Mutating a nanobody against bacterial thioredoxin

The target is bacterial thioredoxin: MALEFDDSNFEEEVVNSETPVVVDFSATWCGPCQQLAPIIDELAGEYEGRVKIGKVDIDKAQATAASYGIMSVPCVLYFKGGEKVDQDIGLNPKSVYKEKIDGLL

The starting nanobody, numbered sequentially rather than by an antibody scheme: EVQLVESGGGVVQPGGSLRLSCAASGFIFSGSMLYWYRQAAGIERELIASITVGGTPYYVDSVKGRFTISRDNSENTMYLQMNSLRAEDTGLYYCAALVDEGVAEEAYWGQGTLVTVSS

Predicted complex (target, then binder):
Amino acid sequence: MALEFDDSNFEEEVVNSETPVVVDFSATWCGPCQQLAPIIDELAGEYEGRVKIGKVDIDKAQATAASYGIMSVPCVLYFKGGEKVDQDIGLNPKSVYKEKIDGLL
Amino acid sequence: EVQLVESGGGVVQPGGSLRLSCAASGFIFSGSMLYWYRQAAGIERELIASITVGGTPYYVDSVKGRFTISRDNSENTMYLQMNSLRAEDTGLYYCAALVDEGVAEEAYWGQGTLVTVSS
């Protein structure tokens, strides 16, 4: 449901996106990240066509994670016009993400 | 308590080599992503290398081919082998680890070890 971003597609899918983008930085070894993953997939479906929502695995996309200074996972970054405008650190209730995504529209 | 202690810094001539160590305790080292950062005077810390739980290294372009990051999970120690050192490599070198804090994996930092490259 959620898109997958990595070092090869991040610029095109996120930086050059004409719609707002929400990016979940995560890792497979991260328990809270595994709990967040289904929430991110639900949001991706609910905002399809209005907000692009995807995931980055920090183990596979180390350059992308480094460029945004990711030193905590899960970490959800909010992009508008190709620029980071907000973030959430750690596992939060779905309503927290939904409120911020709505603020991008 | 989480501790990260860097060692191995010192003064070296351009073209020389140093091996840094980061001794860790207080967390599950084998389950943690690990980093080397450096800080030159008057600038922010910059990532120079990272190594995943599975042992996959990453290097920024300025050190690629000269530095090697490695981890020894049996000794709870991470290493940075620095070869072909240049003056611009001078700085305070920090190790860092992501540690499970319940709702997030969060970074913990060492105190740093100083590397000076001068002729």

All structures and binding effects described here are computed, not measured.

1. The first round tries T56E in the nanobody's CDR2, where the threonine only grazes target Q62. The predicted verdict is roughly neutral for binding. E56 makes a backbone hydrogen bond with Q62, but that brings no clear benefit, and the starting design stays.

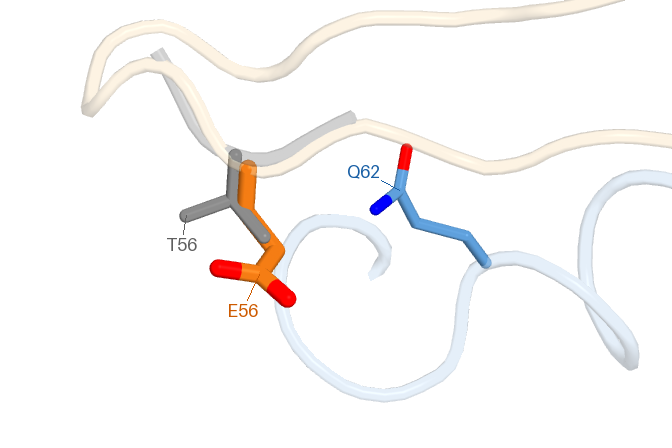
T56E beside target Q62, with the old side chain in gray, the new one in orange and the target in blue. Each close-up shows one of several predicted models, with close polar atoms joined by dashes; the description keeps to bonds found in a majority of the models.

2. Y35K replaces a CDR1 tyrosine that rests against target M71. Binding after this mutation is predicted to be much weaker, so Y35 stays. There is no reliable model of the complex to inspect, but a charged, flexible lysine is probably a poor substitute for an aromatic ring beside a hydrophobic methionine.

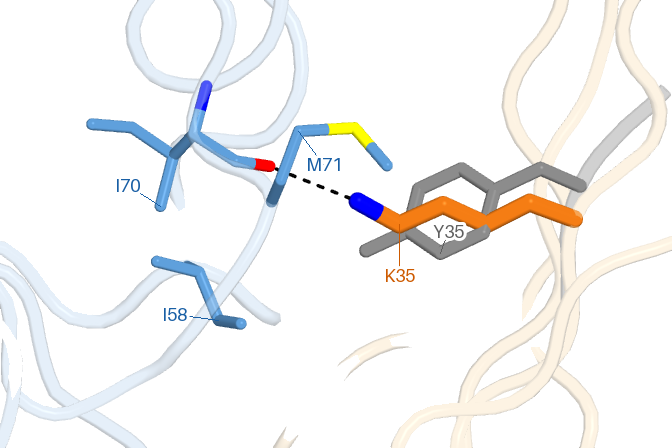
Y35K with target I58, I70 and M71.

3. M33R changes a CDR1 methionine that contacts target W29, I58 and Q62. In the prediction it appears highly beneficial to binding, and this becomes the best design so far. R33 still lies against W29 and I58, and now forms a salt bridge with target D59 and a hydrogen bond with Q62. Arginine seems to suit this mixed patch because its aliphatic stem covers the hydrophobic residues while its charged tip reaches the polar ones.

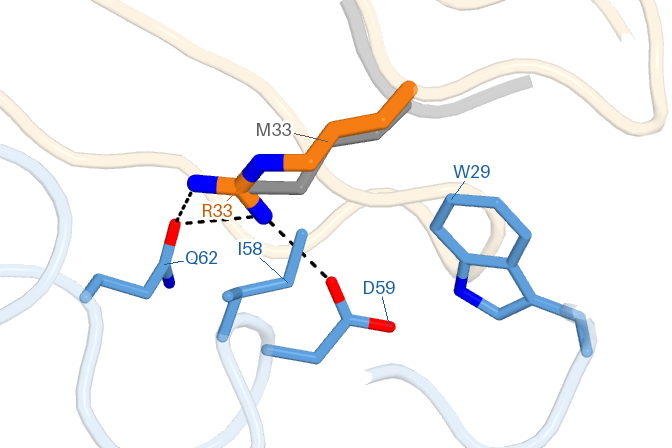
M33R with target W29, I58, D59 and Q62.

4. R33I swaps that arginine, with its links to target W29, I58, D59 and Q62, for isoleucine. The computed verdict is strongly destabilizing for binding, and R33 is kept. The variant cannot be placed on the target with confidence. A likely explanation is that a short, branched hydrocarbon can supply neither the salt bridge nor a side-chain hydrogen bond.

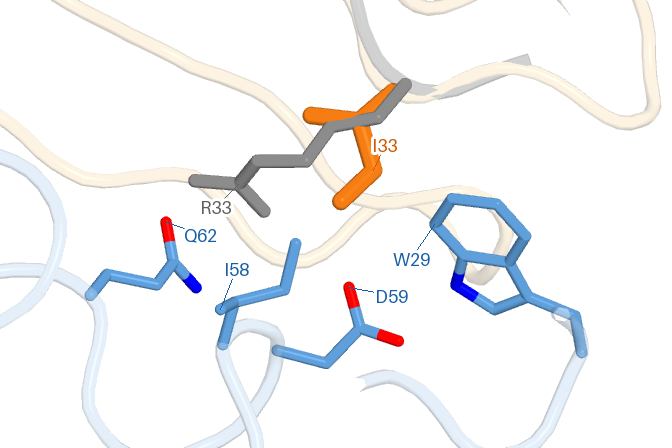
R33I with target W29, I58, D59 and Q62.

5. V53Y enlarges a CDR2 valine that sits against target W29. Predicted binding is much weaker than for the best design so far, so the valine stays. No dependable pose emerges, which leaves the cause uncertain, though the space beside the tryptophan may not take a ring without disturbing its neighbors.

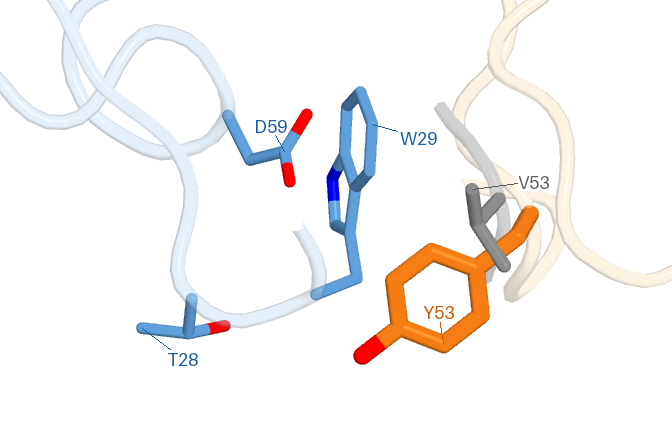
V53Y near target T28, W29 and D59.

6. P57A alters a CDR2 proline that has only marginal contact with target Q62. It appears detrimental to modelled binding and is dropped. A57 is just as peripheral, so the contacts do not explain the loss. Proline restricts the backbone and may help hold this part of the nanobody in shape.

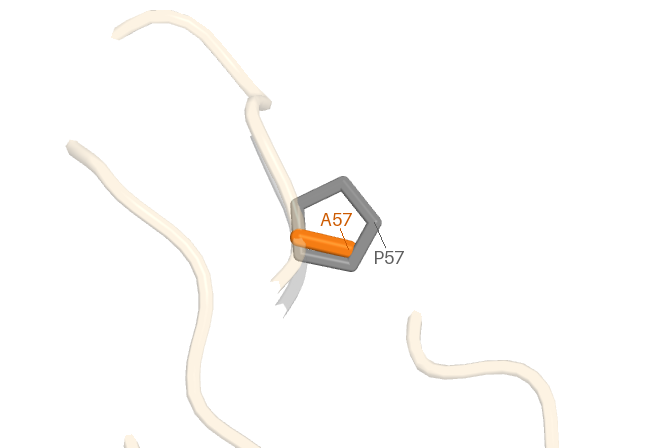
P57A, with no target residue close enough to be drawn.

7. V103Y/E106V changes two CDR3 residues. V103 shares a backbone-to-backbone hydrogen bond with target L91, while E106 only brushes target M71 and S72. The predicted verdict is stabilizing for binding, and both mutations join M33R in the best design so far. Y103 keeps the backbone bond and V106 remains at the fringe, so the contacts offer no clear reason. Neither mutation is tested alone, so neither can take the credit.

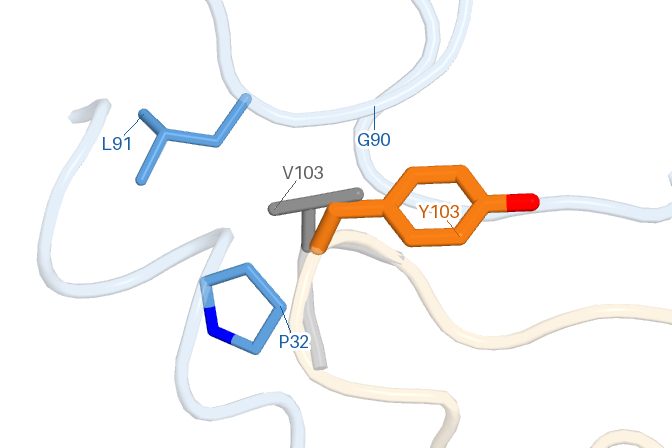
V103Y near target P32, G90 and L91.

8. T52R puts arginine in place of a CDR2 threonine that lies against target D59. Binding is expected to be much weaker afterward, and T52 is retained. The prediction gives no trustworthy arrangement of the complex. Although arginine complements aspartate in charge, it may be too long for this spot, and nanobody R33 already pairs with D59, so another positive charge could crowd or repel it.

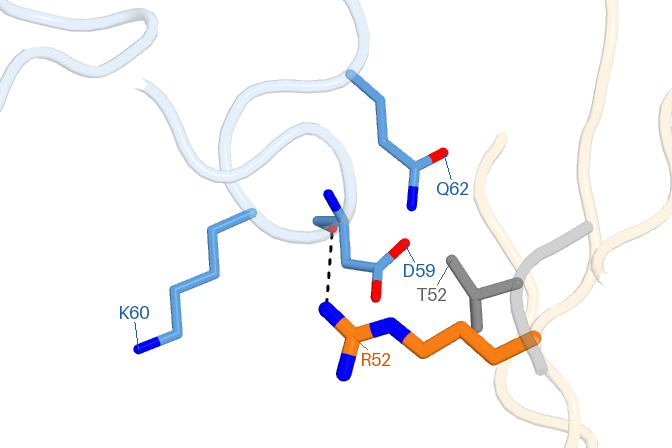
T52R near target D59, K60 and Q62.

9. E105Y changes a CDR3 glutamate that packs against target W29, C30 and V73 and has backbone hydrogen bonds with target S72 and V73. It appears highly beneficial to predicted binding and is carried into the best design so far. Y105 keeps all of these contacts. Elsewhere, nanobody Y103 now touches target G90, while nanobody L98 loses contact with W29. An aromatic ring probably covers this largely nonpolar patch better, and it avoids the cost of stripping water from a carboxylate.

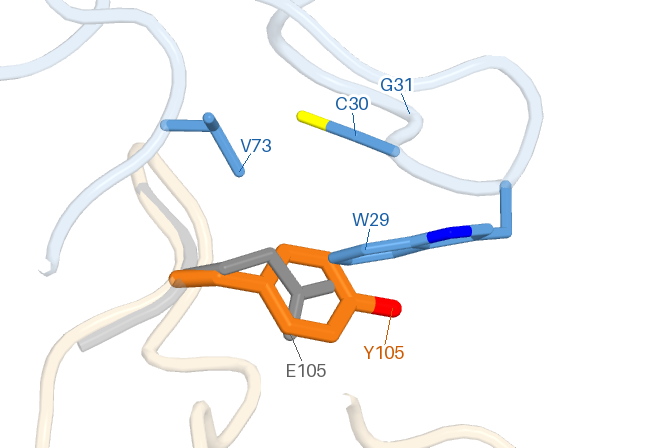
E105Y with target W29, C30, G31 and V73.

10. Y105M puts methionine where the tyrosine meets target W29, C30, S72 and V73. The computed verdict is destabilizing for binding, so Y105 stays. M105 has the same partners and backbone bonds, but nanobody Y103 loses target G90 and nanobody L98 returns to W29. Hydrophobicity alone seems insufficient here, and a broad, rigid ring may fit better than a flexible chain.

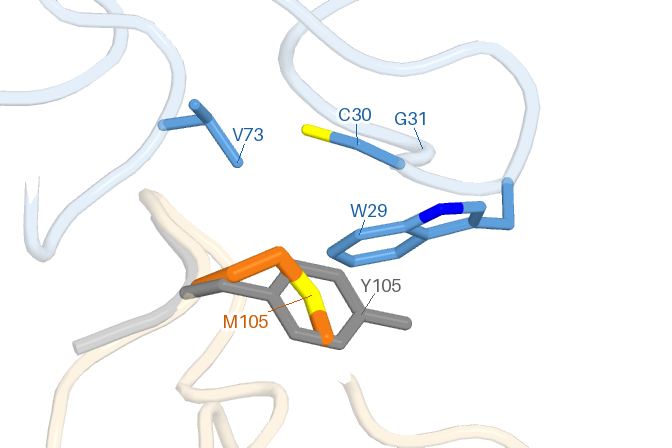
Y105M with target W29, C30, G31 and V73.

11. Y35V/V53Y shrinks the CDR1 residue on target M71 and enlarges the CDR2 residue on target W29. Modelled binding after the pair is much weaker, and neither is kept. V35 has no consistent contact with the target, while Y53 still touches W29. Nanobody T56 gains a backbone hydrogen bond to target Q62, but nanobody R33 loses its packing on W29, its salt bridge to target D59 and its hydrogen bond to Q62. Both the lost M71 contact and the disturbed arginine could contribute. V53Y was already costly alone in an earlier design, so the share due to Y35V is unknown.

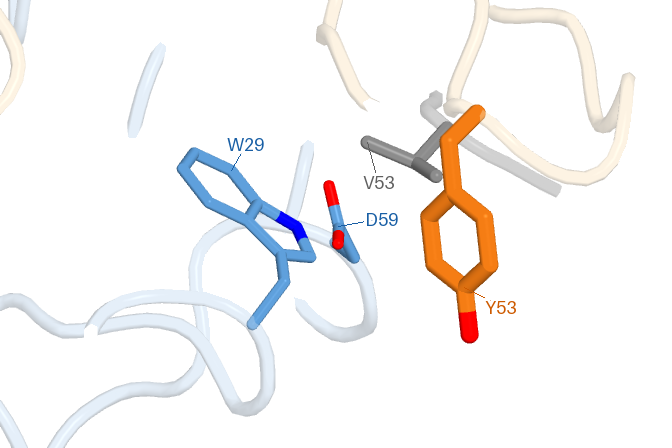
V53Y, one mutation of the pair, with target W29 and D59.

12. R33L/Y58L replaces the CDR1 arginine that engages target W29, I58, D59 and Q62, along with a CDR2 tyrosine lying on the target's helical Q62, A63 and A66. The pair appears highly detrimental to computed binding and is discarded. L33 keeps only W29 and I58, L58 reaches only Q62, and nanobody Y103 loses target G90. The missing polar bonds and the reduced coverage of the helix are both plausible causes, and this round cannot separate them.

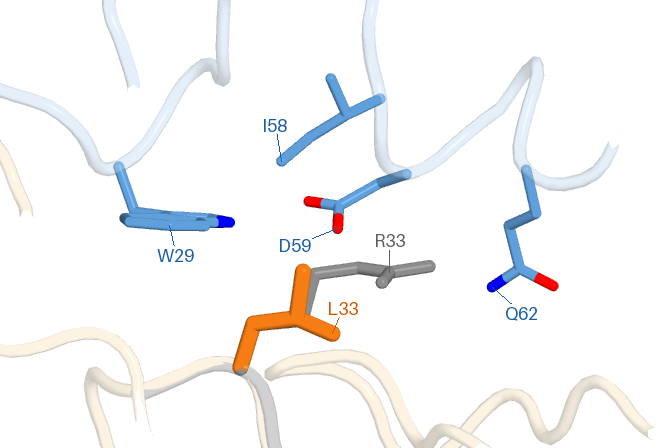
R33L with target W29, I58, D59 and Q62.

13. Y58R changes only the tyrosine that covers target Q62, A63 and A66. The predicted verdict is strongly destabilizing for binding, so Y58 remains. R58 merely skims target D59 and Q62, and the interface shifts. Nanobody R33 loses target I58 and its bond to Q62, and framework L47 leaves A66. New CDR3 contacts (L98 with target W29, Y105 with target P32, and a backbone bond from A107 to target S72) do not compensate. The flat ring probably seats this side of the nanobody on the helix's small alanines.

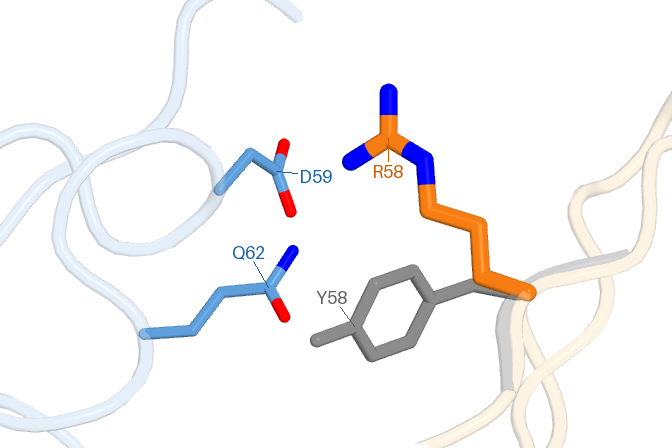
Y58R near target D59 and Q62, with the old binder laid onto the new pose.

14. L98I exchanges a CDR3 leucine on target M71 for its isomer. Binding is predicted to be weaker after the swap, and leucine stays. I98 touches both M71 and target W29, but the backbone-to-backbone hydrogen bond between nanobody A107 and M71 disappears. Branching closer to the main chain may nudge the loop out of position, costing more than the added packing returns.

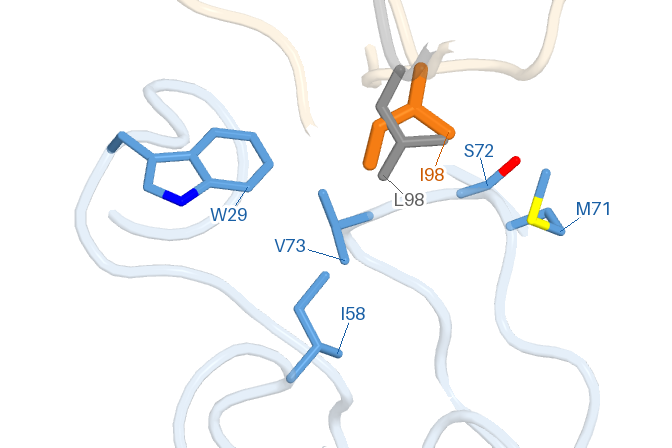
L98I with target W29, I58, M71, S72 and V73.

15. Y105N puts a small polar residue in place of the tyrosine that contacts target W29, C30, S72 and V73. It appears detrimental to binding in the prediction and is not adopted. N105 keeps W29 and the backbone bond with V73, but loses the packing on C30 and V73 and the bond to S72. As with methionine, nanobody Y103 leaves target G90 and nanobody L98 regains W29. This again suggests that the patch is best filled by a large ring.

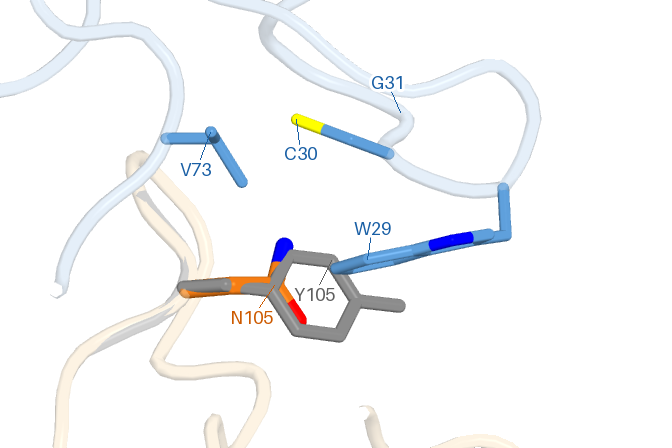
Y105N with target W29, C30, G31 and V73.

16. R33M restores the original CDR1 methionine where arginine contacts target W29, I58, D59 and Q62. The modelled verdict is destabilizing for binding, so R33 stays. M33 rests against W29, I58 and Q62, but without the salt bridge or hydrogen bond. Nanobody T52 and T56 pick up contacts with Q62, which do not make up the difference. Arginine's polar tip therefore seems to matter with the altered CDR3 as well.

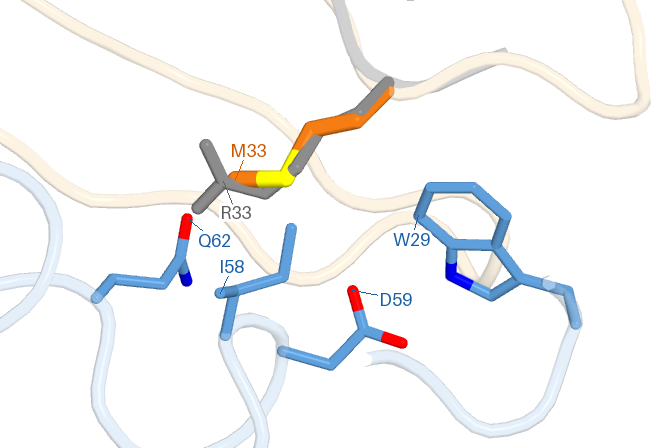
R33M with target W29, I58, D59 and Q62.

The best design overall is the one from round 9, carrying M33R/V103Y/E105Y/E106V, and it is predicted to bind much better than the start.

Its sequence is: EVQLVESGGGVVQPGGSLRLSCAASGFIFSGSRLYWYRQAAGIERELIASITVGGTPYYVDSVKGRFTISRDNSENTMYLQMNSLRAEDTGLYYCAALVDEGYAYVAYWGQGTLVTVSS

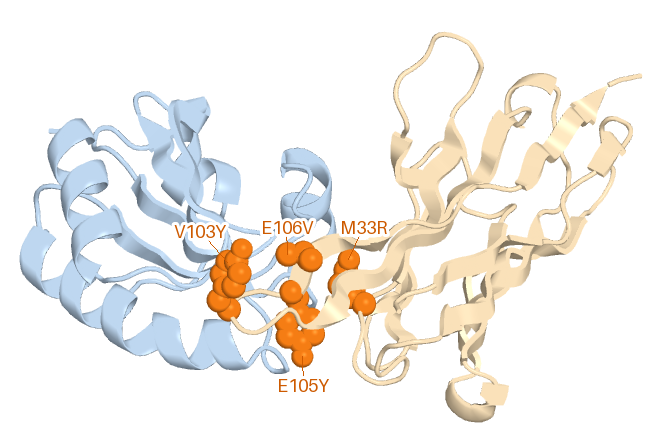
The whole final complex, with the target in pale blue, the nanobody in pale orange and the side chains that differ from the start as orange spheres.

For this target, the predictions favor a binder that covers the hydrophobic loop residues and pairs a charge with the neighboring aspartate. At nanobody position 33, that means arginine, which lies across target W29 and I58 while bonding to D59 and Q62. At position 105, tyrosine suits target W29, C30 and V73 better than glutamate, methionine or asparagine. Tyrosine is also favored at position 58, over the target helix, with framework L47 alongside. V103Y/E106V is supported only as a pair.

The favored design surrounds target M71 with aromatic and aliphatic side chains from nanobody Y35, Y37, L98, A107 and W109, although only positions 35 and 98 among these are varied. It also preserves the backbone hydrogen bonds from CDR3 positions 103, 105 and 107 to target L91, V73 and M71, respectively, and keeps the compact T52 and V53 and the rigid P57 in CDR2.

The predictions argue against purely hydrophobic residues at nanobody position 33, bulky ones at 52 or 53, and positive charges in place of the rings at 35 or 58. They also caution against trading a backbone hydrogen bond for extra packing, even through a mutation as mild as L98I.